# Editing a minibinder against a bacterial nucleotidyl transferase domain protein

The target is a bacterial polymerase nucleotidyl transferase domain-containing protein.

Target sequence: MKDIGQAPISQKEREGISRAVRALKRHFPIEKVILFGSKARGNYDIDSDIDVLLITSRLLHWKEEKAVVEMLFDIGMEYDLIFSPLFATRDEWEGGIFTKFPIYREIIKEGAFIA

Starting binder: MRRLRYIEALLVAARYLVSVGDDEGIERLLDALESGMSAERAFEMMAAYLEEKARTDPAAREALEDVRRIVYGR

Folding the sequences together gives this model.
Amino acid sequence: MKDIGQAPISQKEREGISRAVRALKRHFPIEKVILFGSKARGNYDIDSDIDVLLITSRLLHWKEEKAVVEMLFDIGMEYDLIFSPLFATRDEWEGGIFTKFPIYREIIKEGAFIA
Amino acid sequence: MRRLRYIEALLVAARYLVSVGDDEGIERLLDALESGMSAERAFEMMAAYLEEKARTDPAAREALEDVRRIVYGR
Repeated sequence: MKDIGQAPISQKEREGISRAVRALKRHFPIEKVILFGSKARGNYDIDSDIDVLLITSRLLHWKEEKAVVEMLFDIGMEYDLIFSPLFATRDEWEGGIFTKFPIYREIIKEGAFIA
Repeated sequence: MRRLRYIEALLVAARYLVSVGDDEGIERLLDALESGMSAERAFEMMAAYLEEKARTDPAAREALEDVRRIVYGR
């Protein structure tokens, strides 16, 4: 898995992602954030979503997930970006059920660790 | 975008199956994922599985409604 500095994204995208990660970690139990999908690969158009895996220390209540989505929407509007979050707990990501999903291998191979 | 919704729904289904100890459901999900089945097809299989359980089990009904909401935009 590469680092965010190696991801083929614009400066505006870097700034928006940095702002989003700081805000999310301040308010929610998010341990790691990983960029994946077309933005991490570099084969995207300007309107492609910014796919982010949010790894949490515990399962979030649906109201908390809604709050995360709303925060990402607000920041996205400020930066003209579209965030698409996927949630997994630490236990699911580290040797748990999520490791059995094909997208896990995609994220390991092509993803960019943000924080 | 649509792929992530199917994956999200499958994670929700997986959490439910683990929580109730439904070993048959877990095995079906894992077999589908290991066989290379698309997330959409795996979702359709799991939704059908949950629908059958939901005929007699309110918790399965709730899980089914949750995964449908994720995929179909509720």

All structures and outcomes here are predicted by models, and none has been checked by experiment.

## The start of helix 1 and its neighbours

What does changing the binder's R to Y at position 3 do?

Result: The design ranks about level with the starting binder, which remains the reference, meaning the best design so far and the base for the next edit. A salt bridge with target E106 gives way to packing against target I103 and a hydrogen bond to its backbone, while binder E34 pairs with target K100. The exchange appears even.

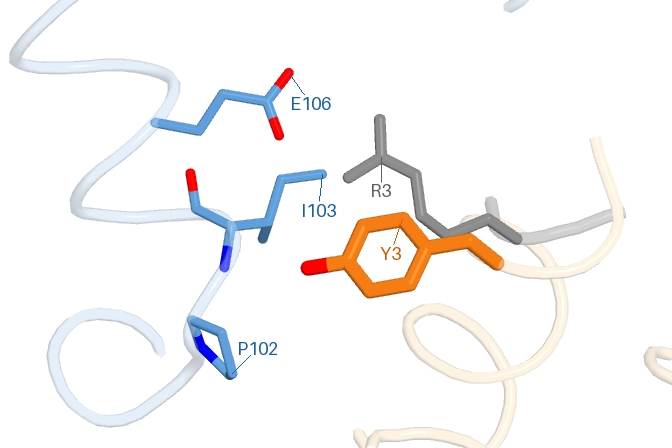
R to Y at position 3 near target P102, I103 and E106, with the old side chain gray, the new one orange and target residues blue. Each close-up shows one of several predicted models, with close polar atoms joined by dashes; the discussion ignores those that don't recur across predictions.

How does M to S at position 1 fare?

Result: Computed binding goes up, and this design becomes the reference. Methionine, in the loop before helix 1, only grazes target D49. Serine makes a backbone hydrogen bond to target S84, which may help anchor the end of the chain.

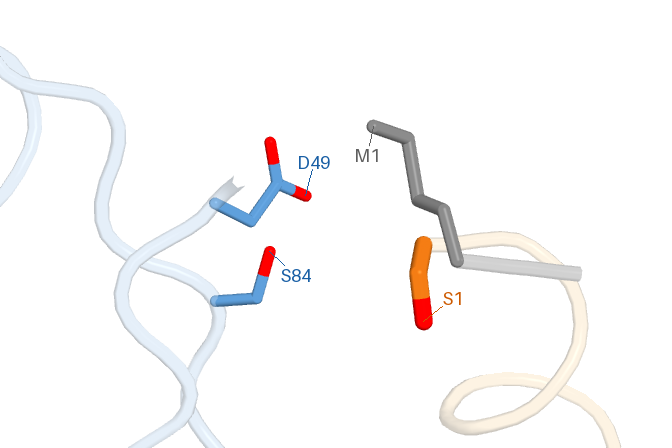
M to S at position 1, with target D49 and S84.

What happens with E to Q at position 8, in helix 1?

Result: The design ranks far better and takes over as the reference. Glutamate sits near another negative charge, target E65. Glutamine, similar in size but neutral, rests against target L86 and F87 and hydrogen bonds to the F87 backbone. Relief of repulsion and the new bond probably both help.

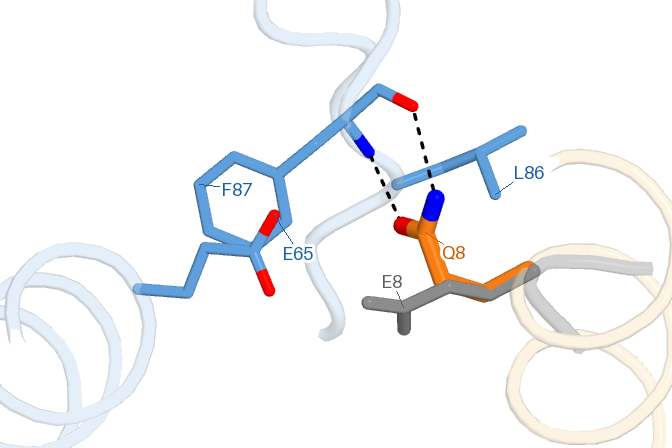
E to Q at position 8, with target E65, L86 and F87.

What about L to R at position 4, a turn earlier?

Result: Computed binding goes down, so leucine stays. It lies against target F36, D51 and S84, whereas arginine contacts target S84 and L86 and hydrogen bonds to S84 and the P85 backbone. These bonds apparently do not repay the lost packing, including the nonpolar contact with F36.

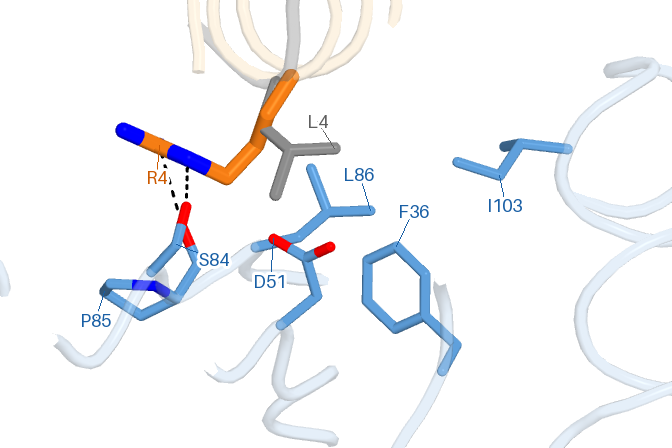
L to R at position 4, with target F36, D51, S84, P85 and L86.

How does R to Y at position 3 fare with binder S1 and Q8 in place?

Result: The ranking hardly moves, and the reference stands. The salt bridge to target E106 is lost, and tyrosine only brushes target I103, suggesting that the bridge contributes little.

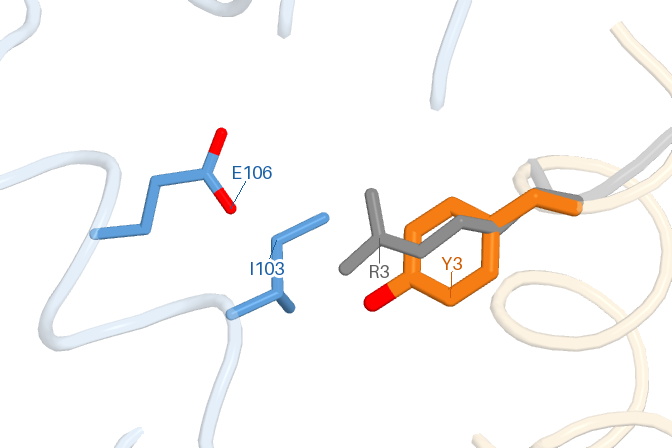
R to Y at position 3, with target I103 and E106.

What if R to Y at position 3 comes with E to H at position 34, in helix 2?

Result: This design ranks better, and both edits enter the reference. Tyrosine again trades the target E106 bridge for a light touch on I103. Histidine replaces a salt bridge to target R105 with a hydrogen bond to the target's K100 backbone and packing against P102. Binder L29 gains target F101, while binder I7 loses target I103. Since tyrosine alone changes little, the histidine probably supplies the gain, though it is not tried separately.

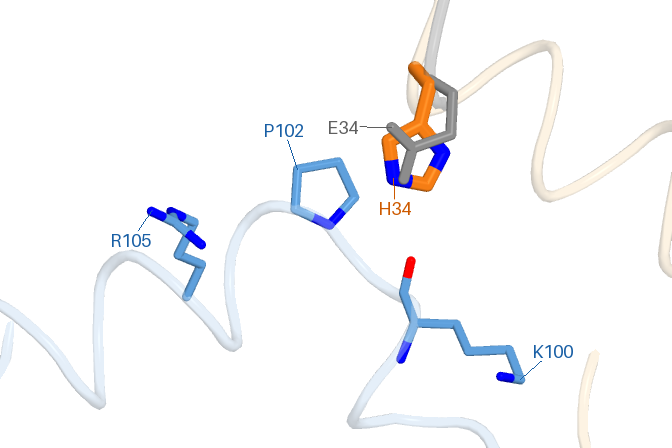
E to H at position 34, with target K100, P102 and R105.

## The helix faces around target F101

What comes of L to R at position 11 with R to Y at position 15, both in helix 1?

Result: The pair ranks worse and is dropped. Binder L11 nestles among target A88, E92, F98 and F101. Arginine there loses A88 but forms salt bridges with target E65 and E92. Tyrosine at 15 touches target L59 and E92 without the former E92 salt bridge. Placing a charge beside aromatic rings may be costly, as may losing that bridge, but the effects cannot be separated.

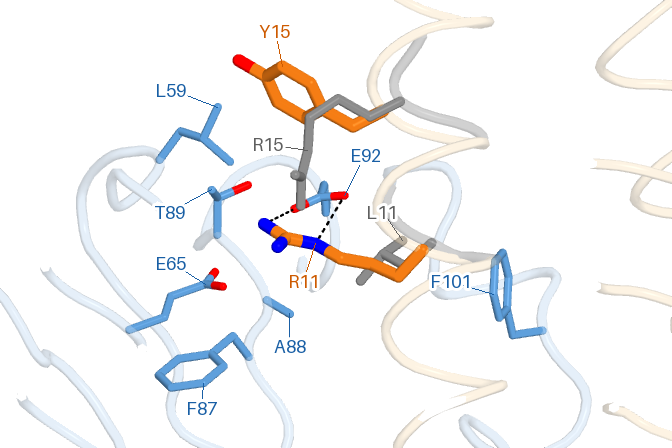
L to R at position 11 and R to Y at position 15, with target L59, E65, A88, E92 and F101.

How does L to Y at position 33, in helix 2, compare?

Result: Computed binding goes down, and the reference keeps leucine. Both side chains meet target F101 and P102, so the contacts do not explain the drop. The larger, stiffer ring may fit less comfortably.

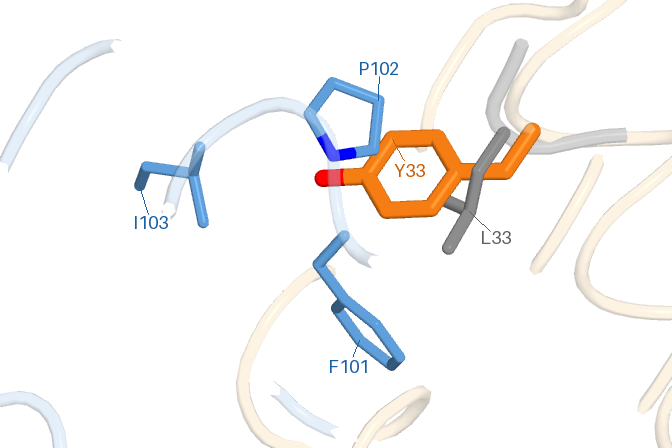
L to Y at position 33, with target F101, P102 and I103.

What follows from A to I at position 14, in helix 1, plus L to D at position 33?

Result: The design ranks far worse, and neither edit is kept. Isoleucine retains alanine's contacts with target I97 and F101, while aspartate holds target P102 but loses F101. Binder V18 and L29 also lose their contacts. A charge on this nonpolar patch is a plausible cause, though extra bulk at 14 could contribute.

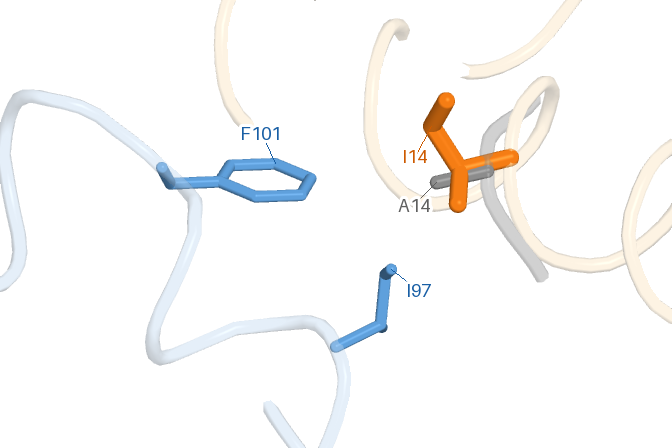
A to I at position 14, with target I97 and F101.

## Along helix 1

What does Q to E at position 8 do?

Result: Computed binding goes down, so glutamine stays. Glutamate still touches target F87 but loses the backbone hydrogen bond and the contact with target L86, and again brings negative charge near target E65. Unlike glutamine's amide, its charged side chain cannot donate a hydrogen bond.

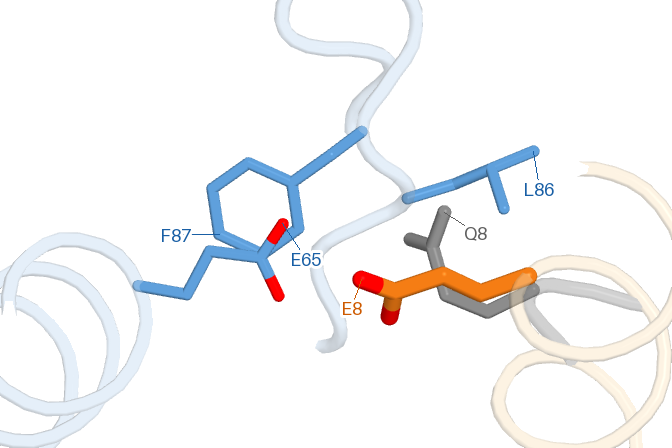
Q to E at position 8, with target E65, L86 and F87.

How do S to E at position 1 and L to F at position 4 fare together?

Result: They rank worse than the reference and are set aside. Glutamate loses the backbone bond to target S84 and sits near the negative target D49. Phenylalanine keeps leucine's partners, target F36, D51 and S84. The contacts point toward position 1, but a poorer fit at 4 is also possible.

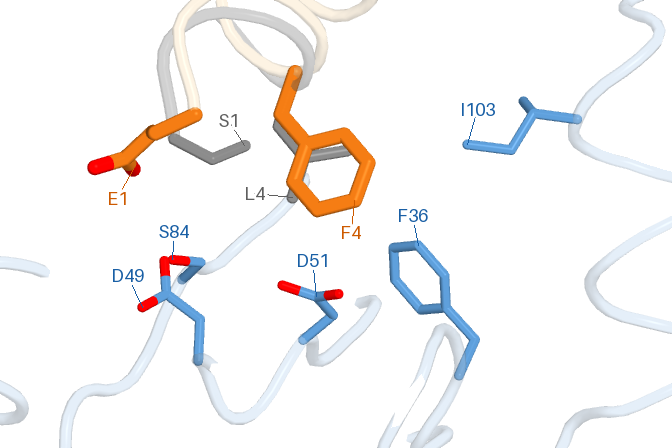
S to E at position 1 and L to F at position 4, with target F36, D49, D51 and S84.

What about L to Y at position 10 with V to A at position 18?

Result: Computed binding goes down, leaving the reference unchanged. Tyrosine, like leucine, lies against target F101, but alanine lacks valine's steady contact with target I97. Binder A14 loses F101, while binder L30 picks up I97. Thinner nonpolar packing may be responsible, though neither edit is tested alone.

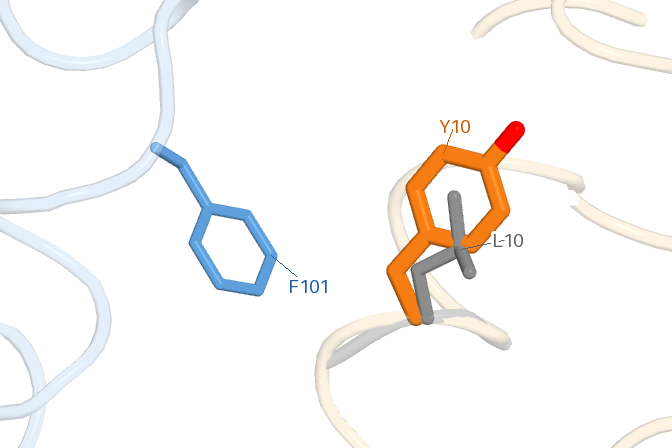
L to Y at position 10, with target F101.

## Helices 2 and 4 and the aromatic contacts

What is the effect of L to V at position 30, in helix 2?

Result: The design ranks about the same and is not adopted. The shorter valine keeps target K100 but no longer reaches target F101, which binder L29 also loses. These particular contacts with the ring seem dispensable.

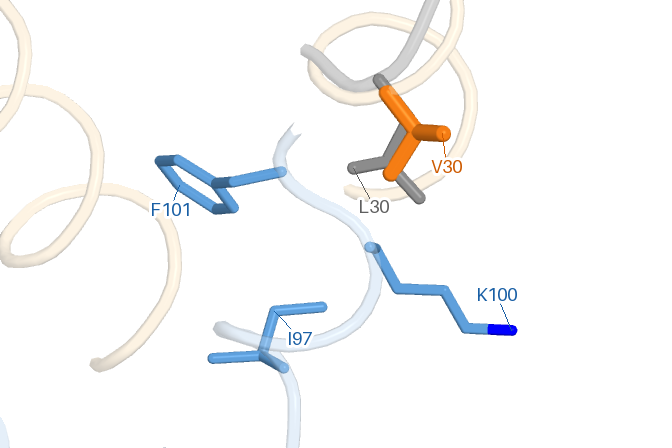
L to V at position 30, with target I97, K100 and F101.

And D to E at position 31, next along the helix?

Result: Computed binding is essentially unchanged, so aspartate remains. Neither residue makes lasting contact with the target, and both carry the same charge, which probably explains the tie.

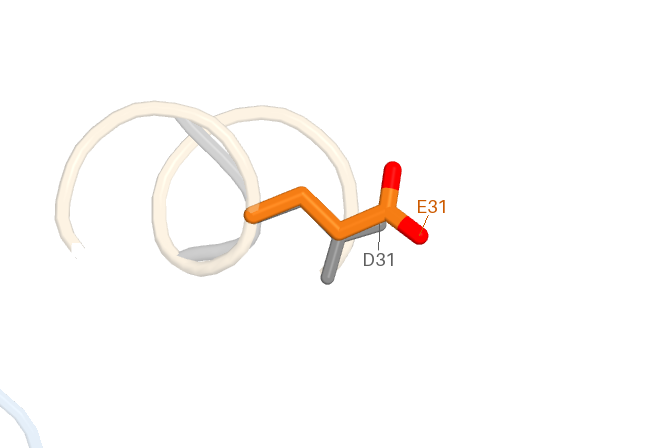
D to E at position 31, with no target residue close enough to draw.

How does R to V at position 69, in helix 4, compare?

Result: The ranking holds steady, and the reference keeps arginine. Its long side chain leans on target W62, while valine finds no stable partner. That contact appears to add little.

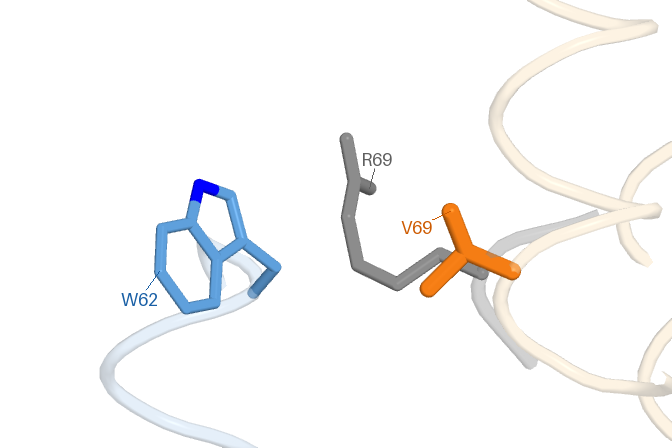
R to V at position 69, with target W62.

What happens with L to R at position 10, in helix 1, and R to K at position 69?

Result: Computed binding goes down sharply, and both edits are discarded. Arginine at 10 still meets target F101, lysine loses target W62, and binder V18 parts from target I97. Because losing W62 is tolerated with valine at 69, the likelier cause is the new charge in the nonpolar packing around F101.

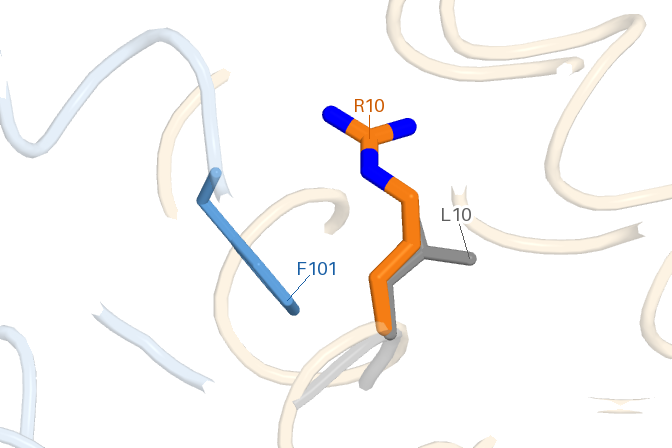
L to R at position 10, with target F101.

## What the target wants from a binder

The best design overall carries M to S at position 1, R to Y at position 3, E to Q at position 8 and E to H at position 34. It ranks far better than the start, and its interface is predicted with confidence.

Final binder: SRYLRYIQALLVAARYLVSVGDDEGIERLLDALHSGMSAERAFEMMAAYLEEKARTDPAAREALEDVRRIVYGR

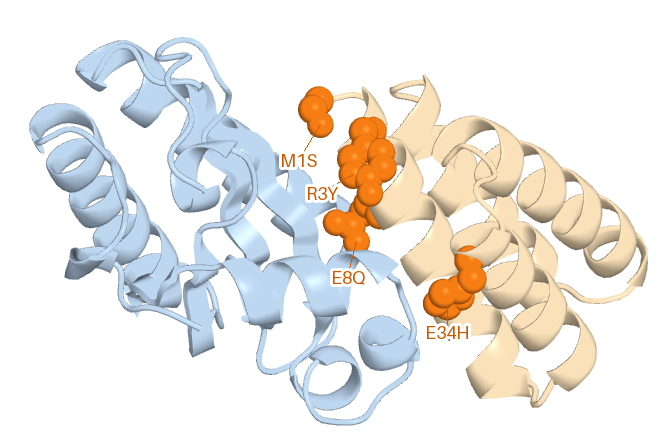
The final complex, with the target pale blue, the binder pale orange and side chains that differ from the start as orange spheres.

The predictions favor a nonpolar binder face over target I97, F98, F101 and P102, built from leucines at 10, 11 and 33, with A14 and V18 alongside. Binder L4 covers target F36, and binder I7 meets target L86.

Around this core, they favor neutral polar residues that make hydrogen bonds involving the backbone. The clearest case is binder Q8 at target F87, with support for S1 at target S84 and probably H34 at target K100. Binder R15 keeps a salt bridge to target E92, though its separate value is untested. Positions 3, 30, 31 and 69 tolerate the single edits tried.

The predictions disfavor acidic residues near target E65 and possibly D49, as well as arginine at binder position 4 and tyrosine at 33. Every design that puts a charge at 10, 11 or 33 also ranks worse, although each carries a second edit.